An arginine juts from a loop at one end of this site on the LexA repressor of Pseudomonadota. Beside it lie strands bearing a lysine and a patch of nonpolar side chains, with acidic residues farther along. The binder is a 64-residue minibinder that meets this surface with two helices. All structures and binding outcomes here come from computation, not measurement.

Target sequence: MQTRKPINIPVVAAPMQESDTAETSCSNSEIVALMVLGDSMAPEFIEGEILVIETGAPATDGLFVIGSADGEFIFRQLKRDDQGGWWLHALNPAYPDIAIAGPDTIKGVVTHKKRPGSRKSVKYYVPH

Starting binder: GDEEEELLRIFTRQLKWTRRMIEEKLKDPNLSPKERERYIQQYIGMRDWLEKEIRFYEEEEANQ

Here is the predicted structure of the unmutated complex.
Amino acid sequence: MQTRKPINIPVVAAPMQESDTAETSCSNSEIVALMVLGDSMAPEFIEGEILVIETGAPATDGLFVIGSADGEFIFRQLKRDDQGGWWLHALNPAYPDIAIAGPDTIKGVVTHKKRPGSRKSVKYYVPH
Amino acid sequence: GDEEEELLRIFTRQLKWTRRMIEEKLKDPNLSPKERERYIQQYIGMRDWLEKEIRFYEEEEANQ
């Protein structure tokens, strides 16, 4: 009997790269915009906010990321523990940390967010 | 400024991709009717907020 999954963001990142028929050796990061769903990253990220995400960017400890869990994309903070383990951490303490194999499993890095319909609400989460 | 121009470019490109996905999922013979409807509703939601956000920036630009 399966329980409902914590699906916070309907991420469909892979098709953004399907037009790359002229296979290049240089990596190109794709930028996608996603809306926050649910409350796993409350109170910092509120449902309805718009995330701007750089796919393929290198992920490091502390960044906000799109990871993969149970075949679904999930929005979390990347964390490294004192023993070298890697985790997807939810800012809402009601959600447990999820162990991952390492930063190579990360699908994208959140560069900034904004509220819909607002020019003045941009907040950066990476150097810019 | 440049930040707003970049956001508008990102949203516009993603909207074109989203519209294409809606069309492709409508005619994908490998999806069950339930799977097709689920994918299409997901992309319709994304299309709708992208269109709204693009209109916001375009209307603000025209008023400047």
């Amino acid at each position: 009997m399966q329980t409902r999954k914590p699906i916070n963001i309907p991420v469909v990142a892979a098709p953004m790269q399907e037009s790359d028929t002229a296979e290049t050796s240089c990596s190109n990061s794709e930028i996608v915009a996603l809306m926050v769903l649910g409350d796993s990253m409350a109170p910092e990220f509120i449902e309805g906010e718009i995330l701007v995400i750089e796919t393929g960017a290198p992920a490091t400890d502390g960044l906000f990321v799109i990871g993969s869990a149970d075949g679904e994309f999930i929005f979390r903070q990347l964390k490294r523990d004192d023993q070298g383990g890697w985790w997807l951490h939810a800012l809402n303490p009601a959600y447990p940390d999820i162990a991952i194999a390492g930063p190579d499993t990360i699908k994208g890095v959140v560069t900034h967010k904004k509220r819909p319909g607002s020019r003045k609400s941009v907040k950066y989460y990476v150097p810019h | 400024g440049d930040e707003e121009e970049e956001l508008l470019r990102i949203f516009t490109r993603q909207l074109k991709w989203t519209r294409r996905m809606i069309e492709e999922k409508l005619k994908d013979p490998n999806l069950s009717p339930k799977e097709r409807e689920r994918y299409i509703q997901q992309y319709i939601g994304m299309r709708d907020w992208l269109e709204k956000e693009i209109r916001f920036y375009e209307e603000e630009e025209a008023n400047q």

Each trial mutates the template, the best design so far. Target residues are always marked as such, and all others belong to the binder.

Q: What does Y43W+Y57D do to the starting design?

A: It is computed to be strongly unfavorable and is dropped. On helix 2, Y43 has no steady partner, while Y57 lies against target K114 and hydrogen-bonds to it. Aspartate may be too short to replace that ring, but the variant has no reliable pose and neither mutation is isolated.

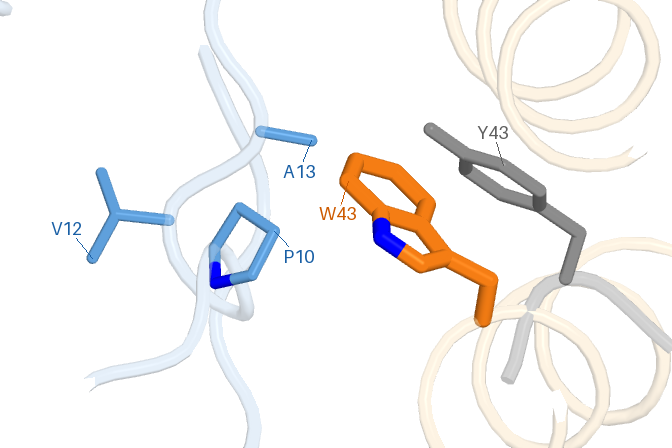
Y43W near target P10, V12 and A13, with the old side chain gray, the new one orange and target residues blue. The close-ups each come from a single predicted structure, whose polar contacts are dashed; the discussion ignores those that don't recur across predictions.

Q: How does R13H+F56L fare?

A: The pair is computed to be unfavorable. R13, on helix 1, forms a salt bridge with target E30 and a hydrogen bond to the target I31 backbone, whereas histidine only grazes that glutamate. F56, on helix 2, covers target G117, S118 and R119, and leucine reaches just the glycine. The binder shifts and loses the salt bridges of R20 and E60, so the template stays.

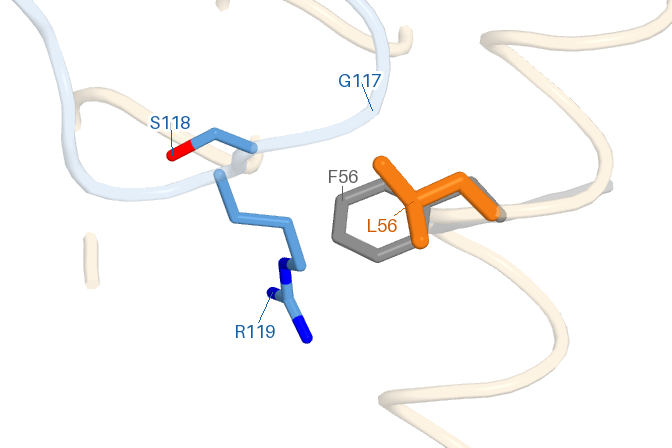
F56L beside target G117, S118 and R119.

Q: What comes of E4H+L7I+E24Q?

A: These helix 1 mutations are computed to be highly unfavorable, leaving no dependable pose. E24Q removes a negative charge near target E18. Any relief is presumably outweighed by losing the E4 salt bridge to target R119, or by altering L7 where it rests on target K114.

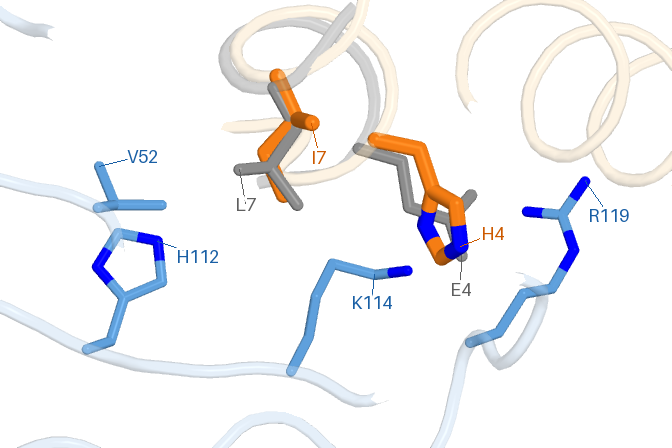
E4H+L7I overlaid on the template pose, with target V52, H112, K114 and R119.

Q: And E4W+Q42F+F56Q?

A: This set is computed to be very unfavorable, and its placement is uncertain. E4 and F56 both contact target R119 in the template, while Q42 on helix 2 touches target P10. Taking both an acid and an aromatic ring from the arginine is a plausible cause.

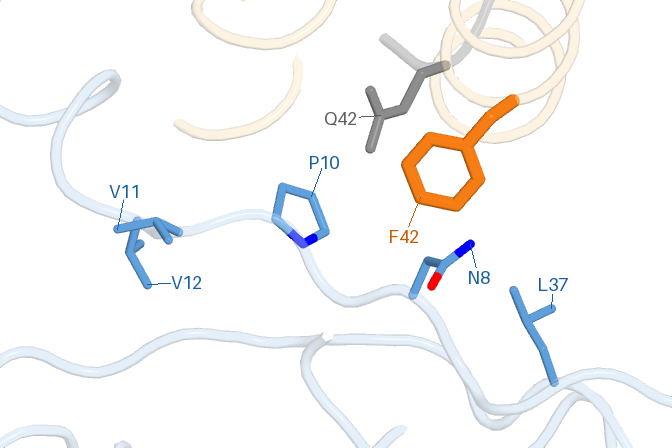
Q42F near target P10, V11 and V12.

Q: What happens with E24R+W49H+Y57D?

A: The result is computed to be strongly unfavorable, with no trustworthy pose. Arginine could in principle pair with target E18. However, the smaller, more polar histidine probably suits target A33, L34, M35 and I50 less well than W49 of helix 2, and the Y57 ring against target K114 is also gone.

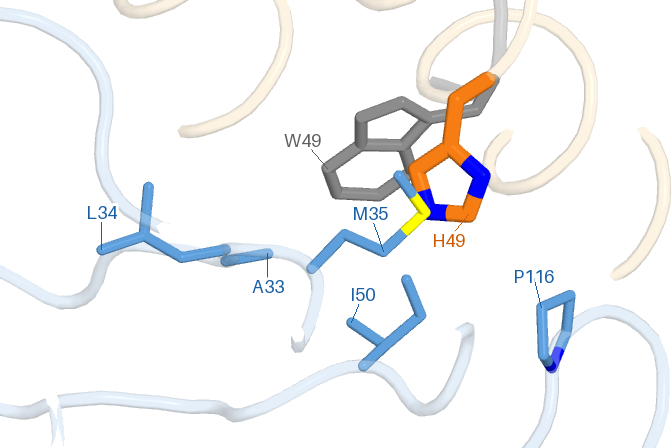
W49H with target A33, L34, M35 and I50.

Q: What does W17K do alone?

A: It is computed to be neutral and is not kept. On helix 1, tryptophan's packing against target P15 gives way to a lysine salt bridge with target E30, while R20 loses its bridge to target E18. The gain and losses appear to cancel.

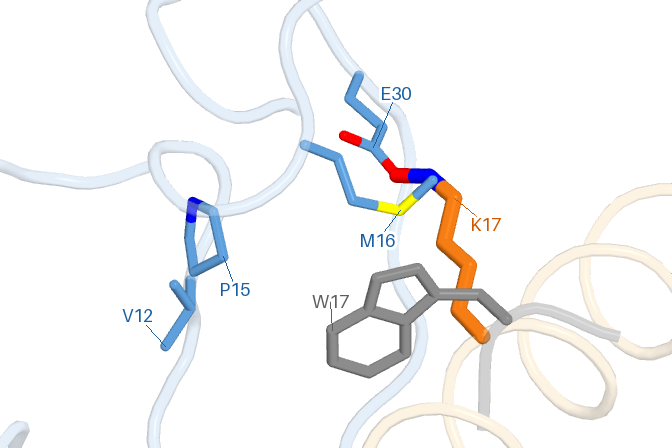
W17K among target V12, P15, M16 and E30.

Q: How does E4I+R13I compare with the template?

A: It is computed to be unfavorable by a wide margin, and the binder cannot be placed reliably. Isoleucine can reproduce neither the E4 salt bridge to target R119 nor the polar bonds from R13 to target E30 and I31, which may explain the decline.

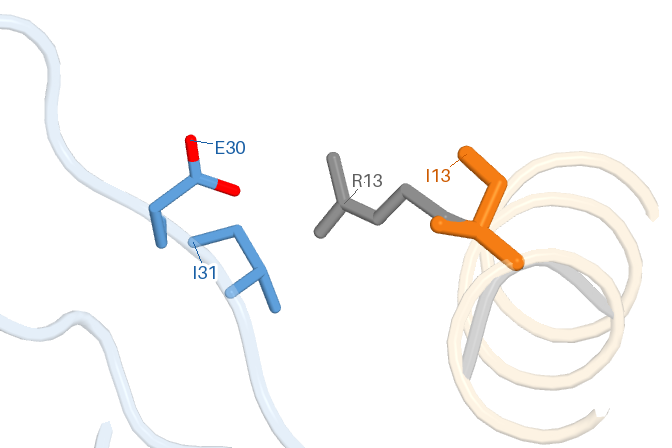
R13I overlaid on the template pose, with target E30 and I31.

Q: What is the effect of E4D+L7Y?

A: The pair is computed to be favorable and becomes the template. Aspartate, though shorter, keeps the packing and salt bridge with target R119. Tyrosine rests on target K114 as leucine does and adds a hydrogen bond to target H112. That bond is a likely contributor, although the mutations are not tested separately.

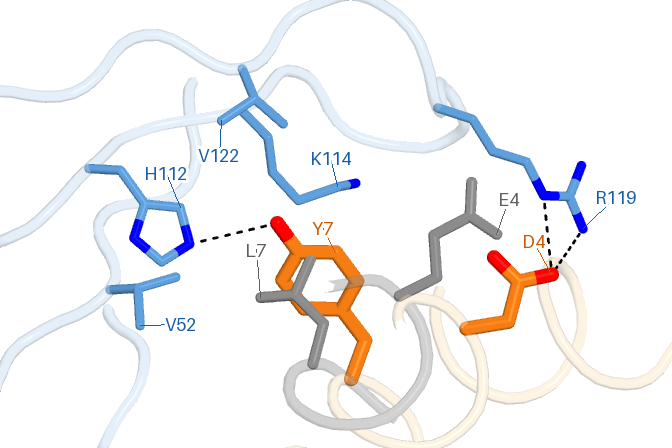
E4D+L7Y with target H112, K114 and R119.

Q: What does Q14T change?

A: It is computed to be about even, so the template stands. Threonine preserves the hydrogen bond from helix 1 to the target A33 backbone but gives up glutamine's packing on target V32 and A33. New contacts from I10 to target V32 and from F11 to target I50 may compensate.

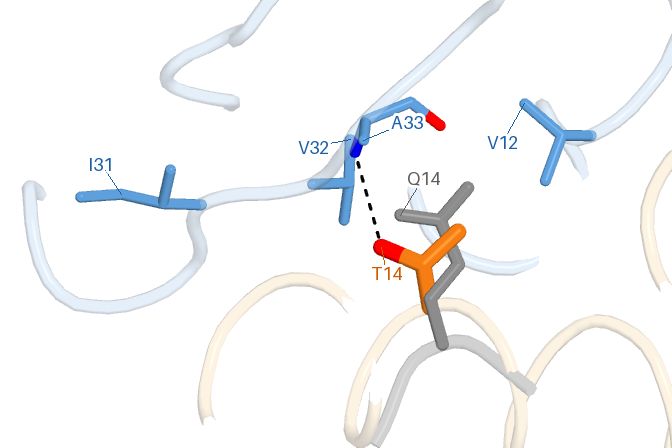
Q14T near target I31, V32 and A33.

Q: What follows from K34E+R38A+F56S?

A: This helix 2 trio is computed to be highly unfavorable and yields no credible pose. K34 has no lasting contact, but R38 pairs with target E72, and F56 lies over the target loop from G117 to R119. Alanine lacks the charge and serine the broad surface, and either loss could matter.

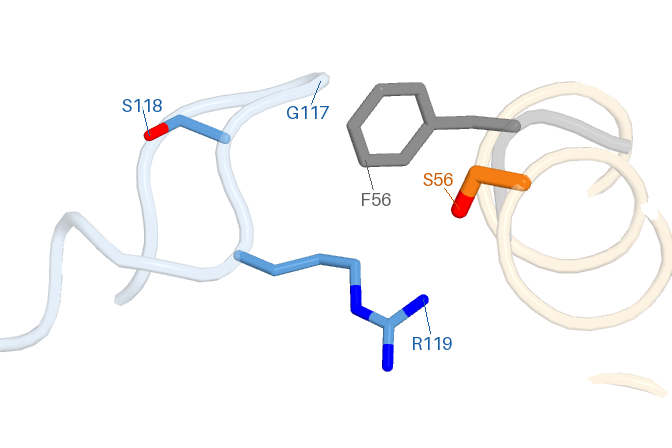
F56S beside target G117, S118 and R119.

Q: How does Y43M+W49M turn out?

A: It is computed to be unfavorable and is set aside. Position 43 loses only a faint touch on target V11 and V12. M49 holds target M35 and I50 but lets go of target A33 and L34, suggesting that a flexible chain covers this patch less well than a flat ring. Elsewhere, I10, W17 and M46 gain contacts, while D4 stops packing against target R119.

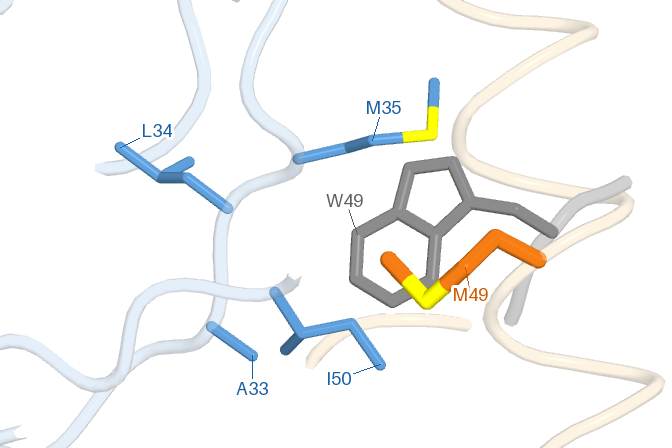
W49M with target A33, L34, M35 and I50.

Q: What about K27A?

A: The mutation is computed to be neutral and is not adopted. Neither lysine nor alanine makes steady contact with the target from this helix 1 position.

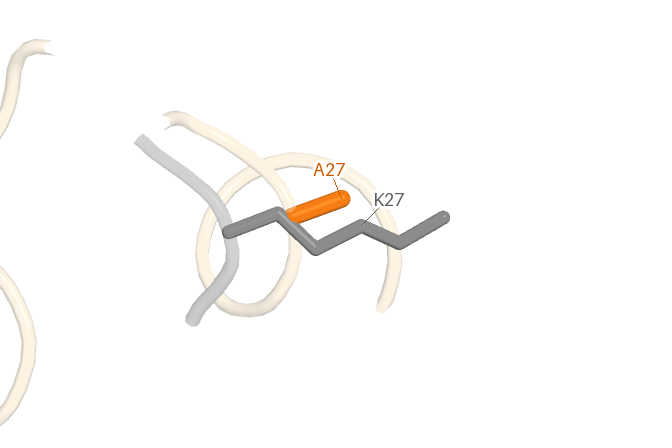
K27A, with no target residue close enough to draw.

Q: What does Q14T+W17K+E35R do?

A: Together they are computed to be favorable, and all three enter the template. T14 keeps the bond to the target A33 backbone, while I10 and F11 again gain packing. K17 loses tryptophan's contact with target V12, but lies along target P15 and V32 and forms salt bridges with target D20 and E30. Position 35, on helix 2, has no steady partner before or after. Q14T and W17K are each neutral alone in earlier trials, so the gain may reflect their combination or a longer-range charge effect of R35.

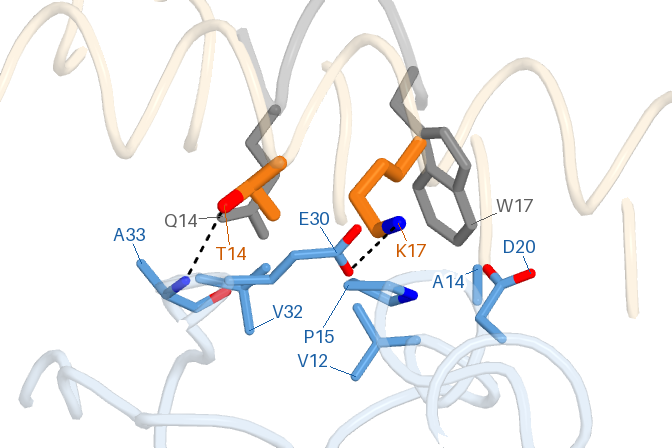
Q14T+W17K with target P15, D20, E30, V32 and A33.

Q: Where does K17L+Y43G leave the design?

A: It is computed to be level with the template, which stays. Leucine retains target P15 but loses target V32 and the lysine's salt bridges, and position 43 remains without a partner. R13 trades its bond to the target I31 backbone for a bridge to target E30, and R35 pairs with target E72, so other charges seem able to fill in.

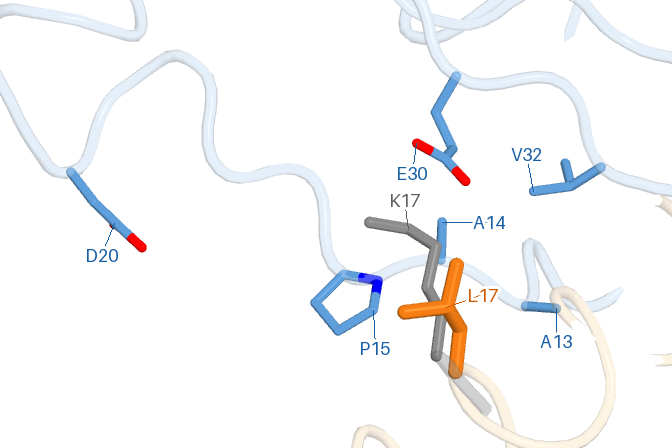
K17L near target P15, D20, E30 and V32.

Q: What results from Y7F+Q42A+M46A?

A: The combination is computed to be strongly unfavorable. Phenylalanine still leans on target K114 but has no hydroxyl for target H112. On helix 2, Q42 and M46 pack against target V11 and V12 respectively, whereas A42 merely brushes target V12 and A13, and A46 meets target A13. The pose moves, and the lost bond cannot be separated from the lost bulk.

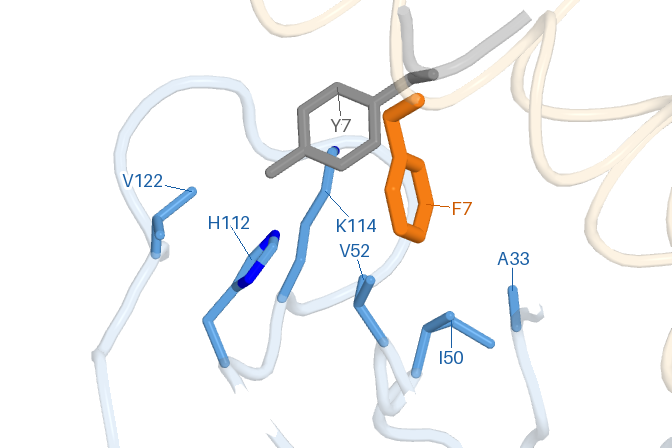
Y7F with target V52, H112, K114 and V122.

Q: How does W49I fare on its own?

A: This single mutation is computed to be very unfavorable. Isoleucine keeps target M35 and I50 and picks up target P116, but loses target A33 and L34. The binder shifts, disturbing the packing of K17, M46 and E53. Nonpolar character alone seems insufficient here without tryptophan's breadth.

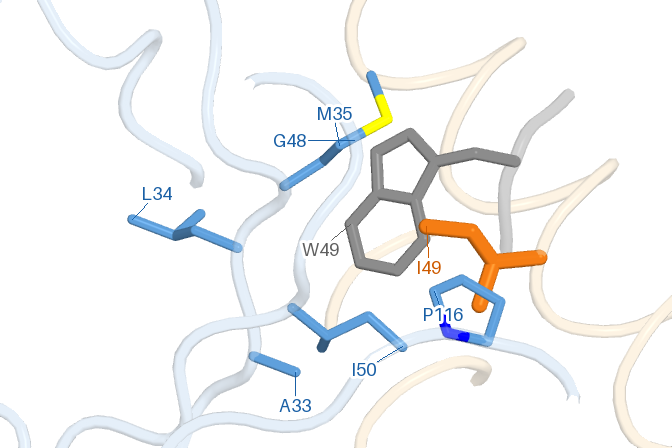
W49I among target A33, L34, M35, I50 and P116.

Q: What is the outcome of E60V?

A: It is computed to be favorable and is carried forward. In this template, E60 near the end of helix 2 touches target R119 without the salt bridge it has in the starting design. Valine keeps that packing, while E53 loses its bridge to target K114. These contacts do not explain the gain.

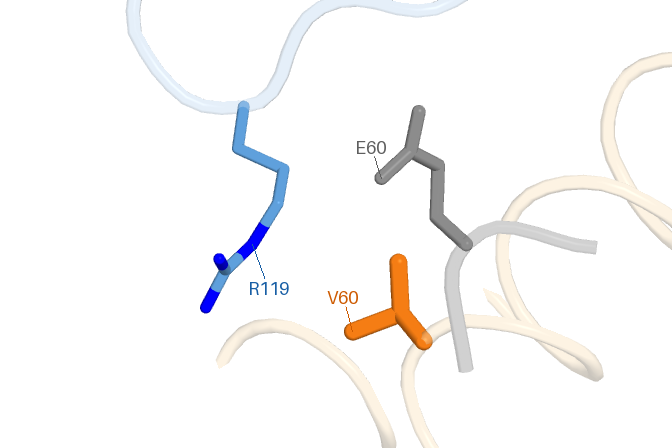
E60V beside target R119.

Q: What does M46V+W49V bring?

A: The pair is computed to be highly unfavorable and is discarded. M46 packs against target V12, A13 and L34, whereas V46 only skims target A33. V49 reaches target I50 and P116 but misses the rest of tryptophan's patch. The pose shifts and the contacts of Y7, I10 and F11 rearrange, probably because the short valines cannot fill the same space.

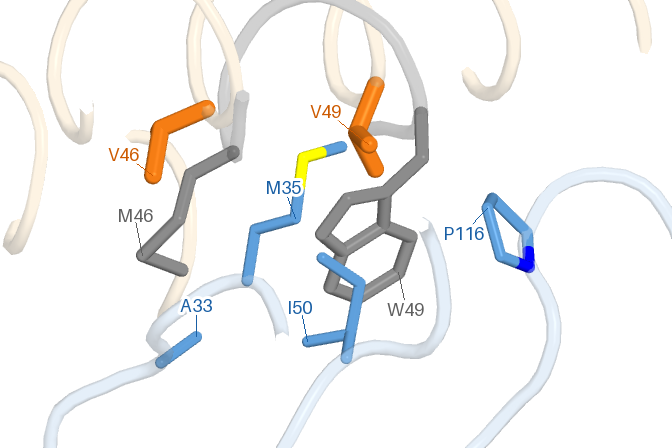
M46V+W49V with the template overlaid on the new pose, near target A33, M35, I50 and P116.

The best design carries E4D+L7Y+Q14T+W17K+E35R+E60V. It is computed to be far more favorable than the start, and its interface is predicted with confidence.

Final binder: GDEDEEYLRIFTRTLKKTRRMIEEKLKDPNLSPKRRERYIQQYIGMRDWLEKEIRFYEEVEANQ

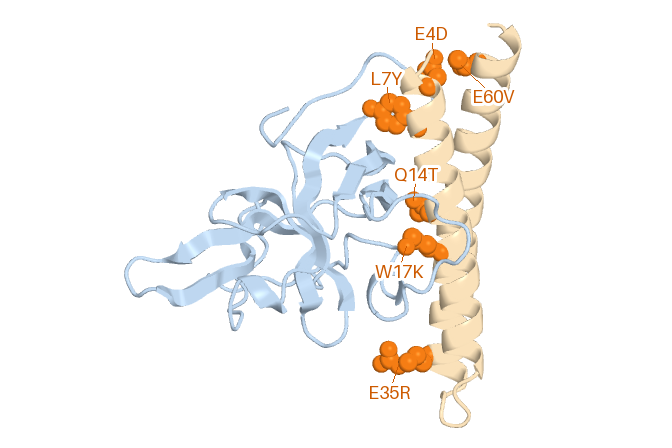
The whole final complex, with the target pale blue, the binder pale orange and side chains that differ from the start as orange spheres.

The predictions favor a broad aromatic side chain over target A33, L34, M35 and I50. W49 fills that role, with I10, F11 and M46 extending the nonpolar contact, and every replacement tried for it belongs to a poorer design. Around target H112, K114 and the R119 loop, the favored designs keep Y7, F56 and Y57 for their ring surfaces and tyrosine hydrogen bonds, although this evidence comes from combined mutations.

For target R119, the predictions favor an acid at position 4 and valine over glutamate at 60. In the best design, R13 and T14 hydrogen-bond to the target strand's backbone, while K17 and R38 pair with target E30 and E72. Positions 14, 17 and 27 tolerate the substitutions tried. The changes to avoid, by these predictions, are shrinking W49, stripping the rings from 56 and 57, removing the acid at 4, and cutting back M46 along with other contact residues.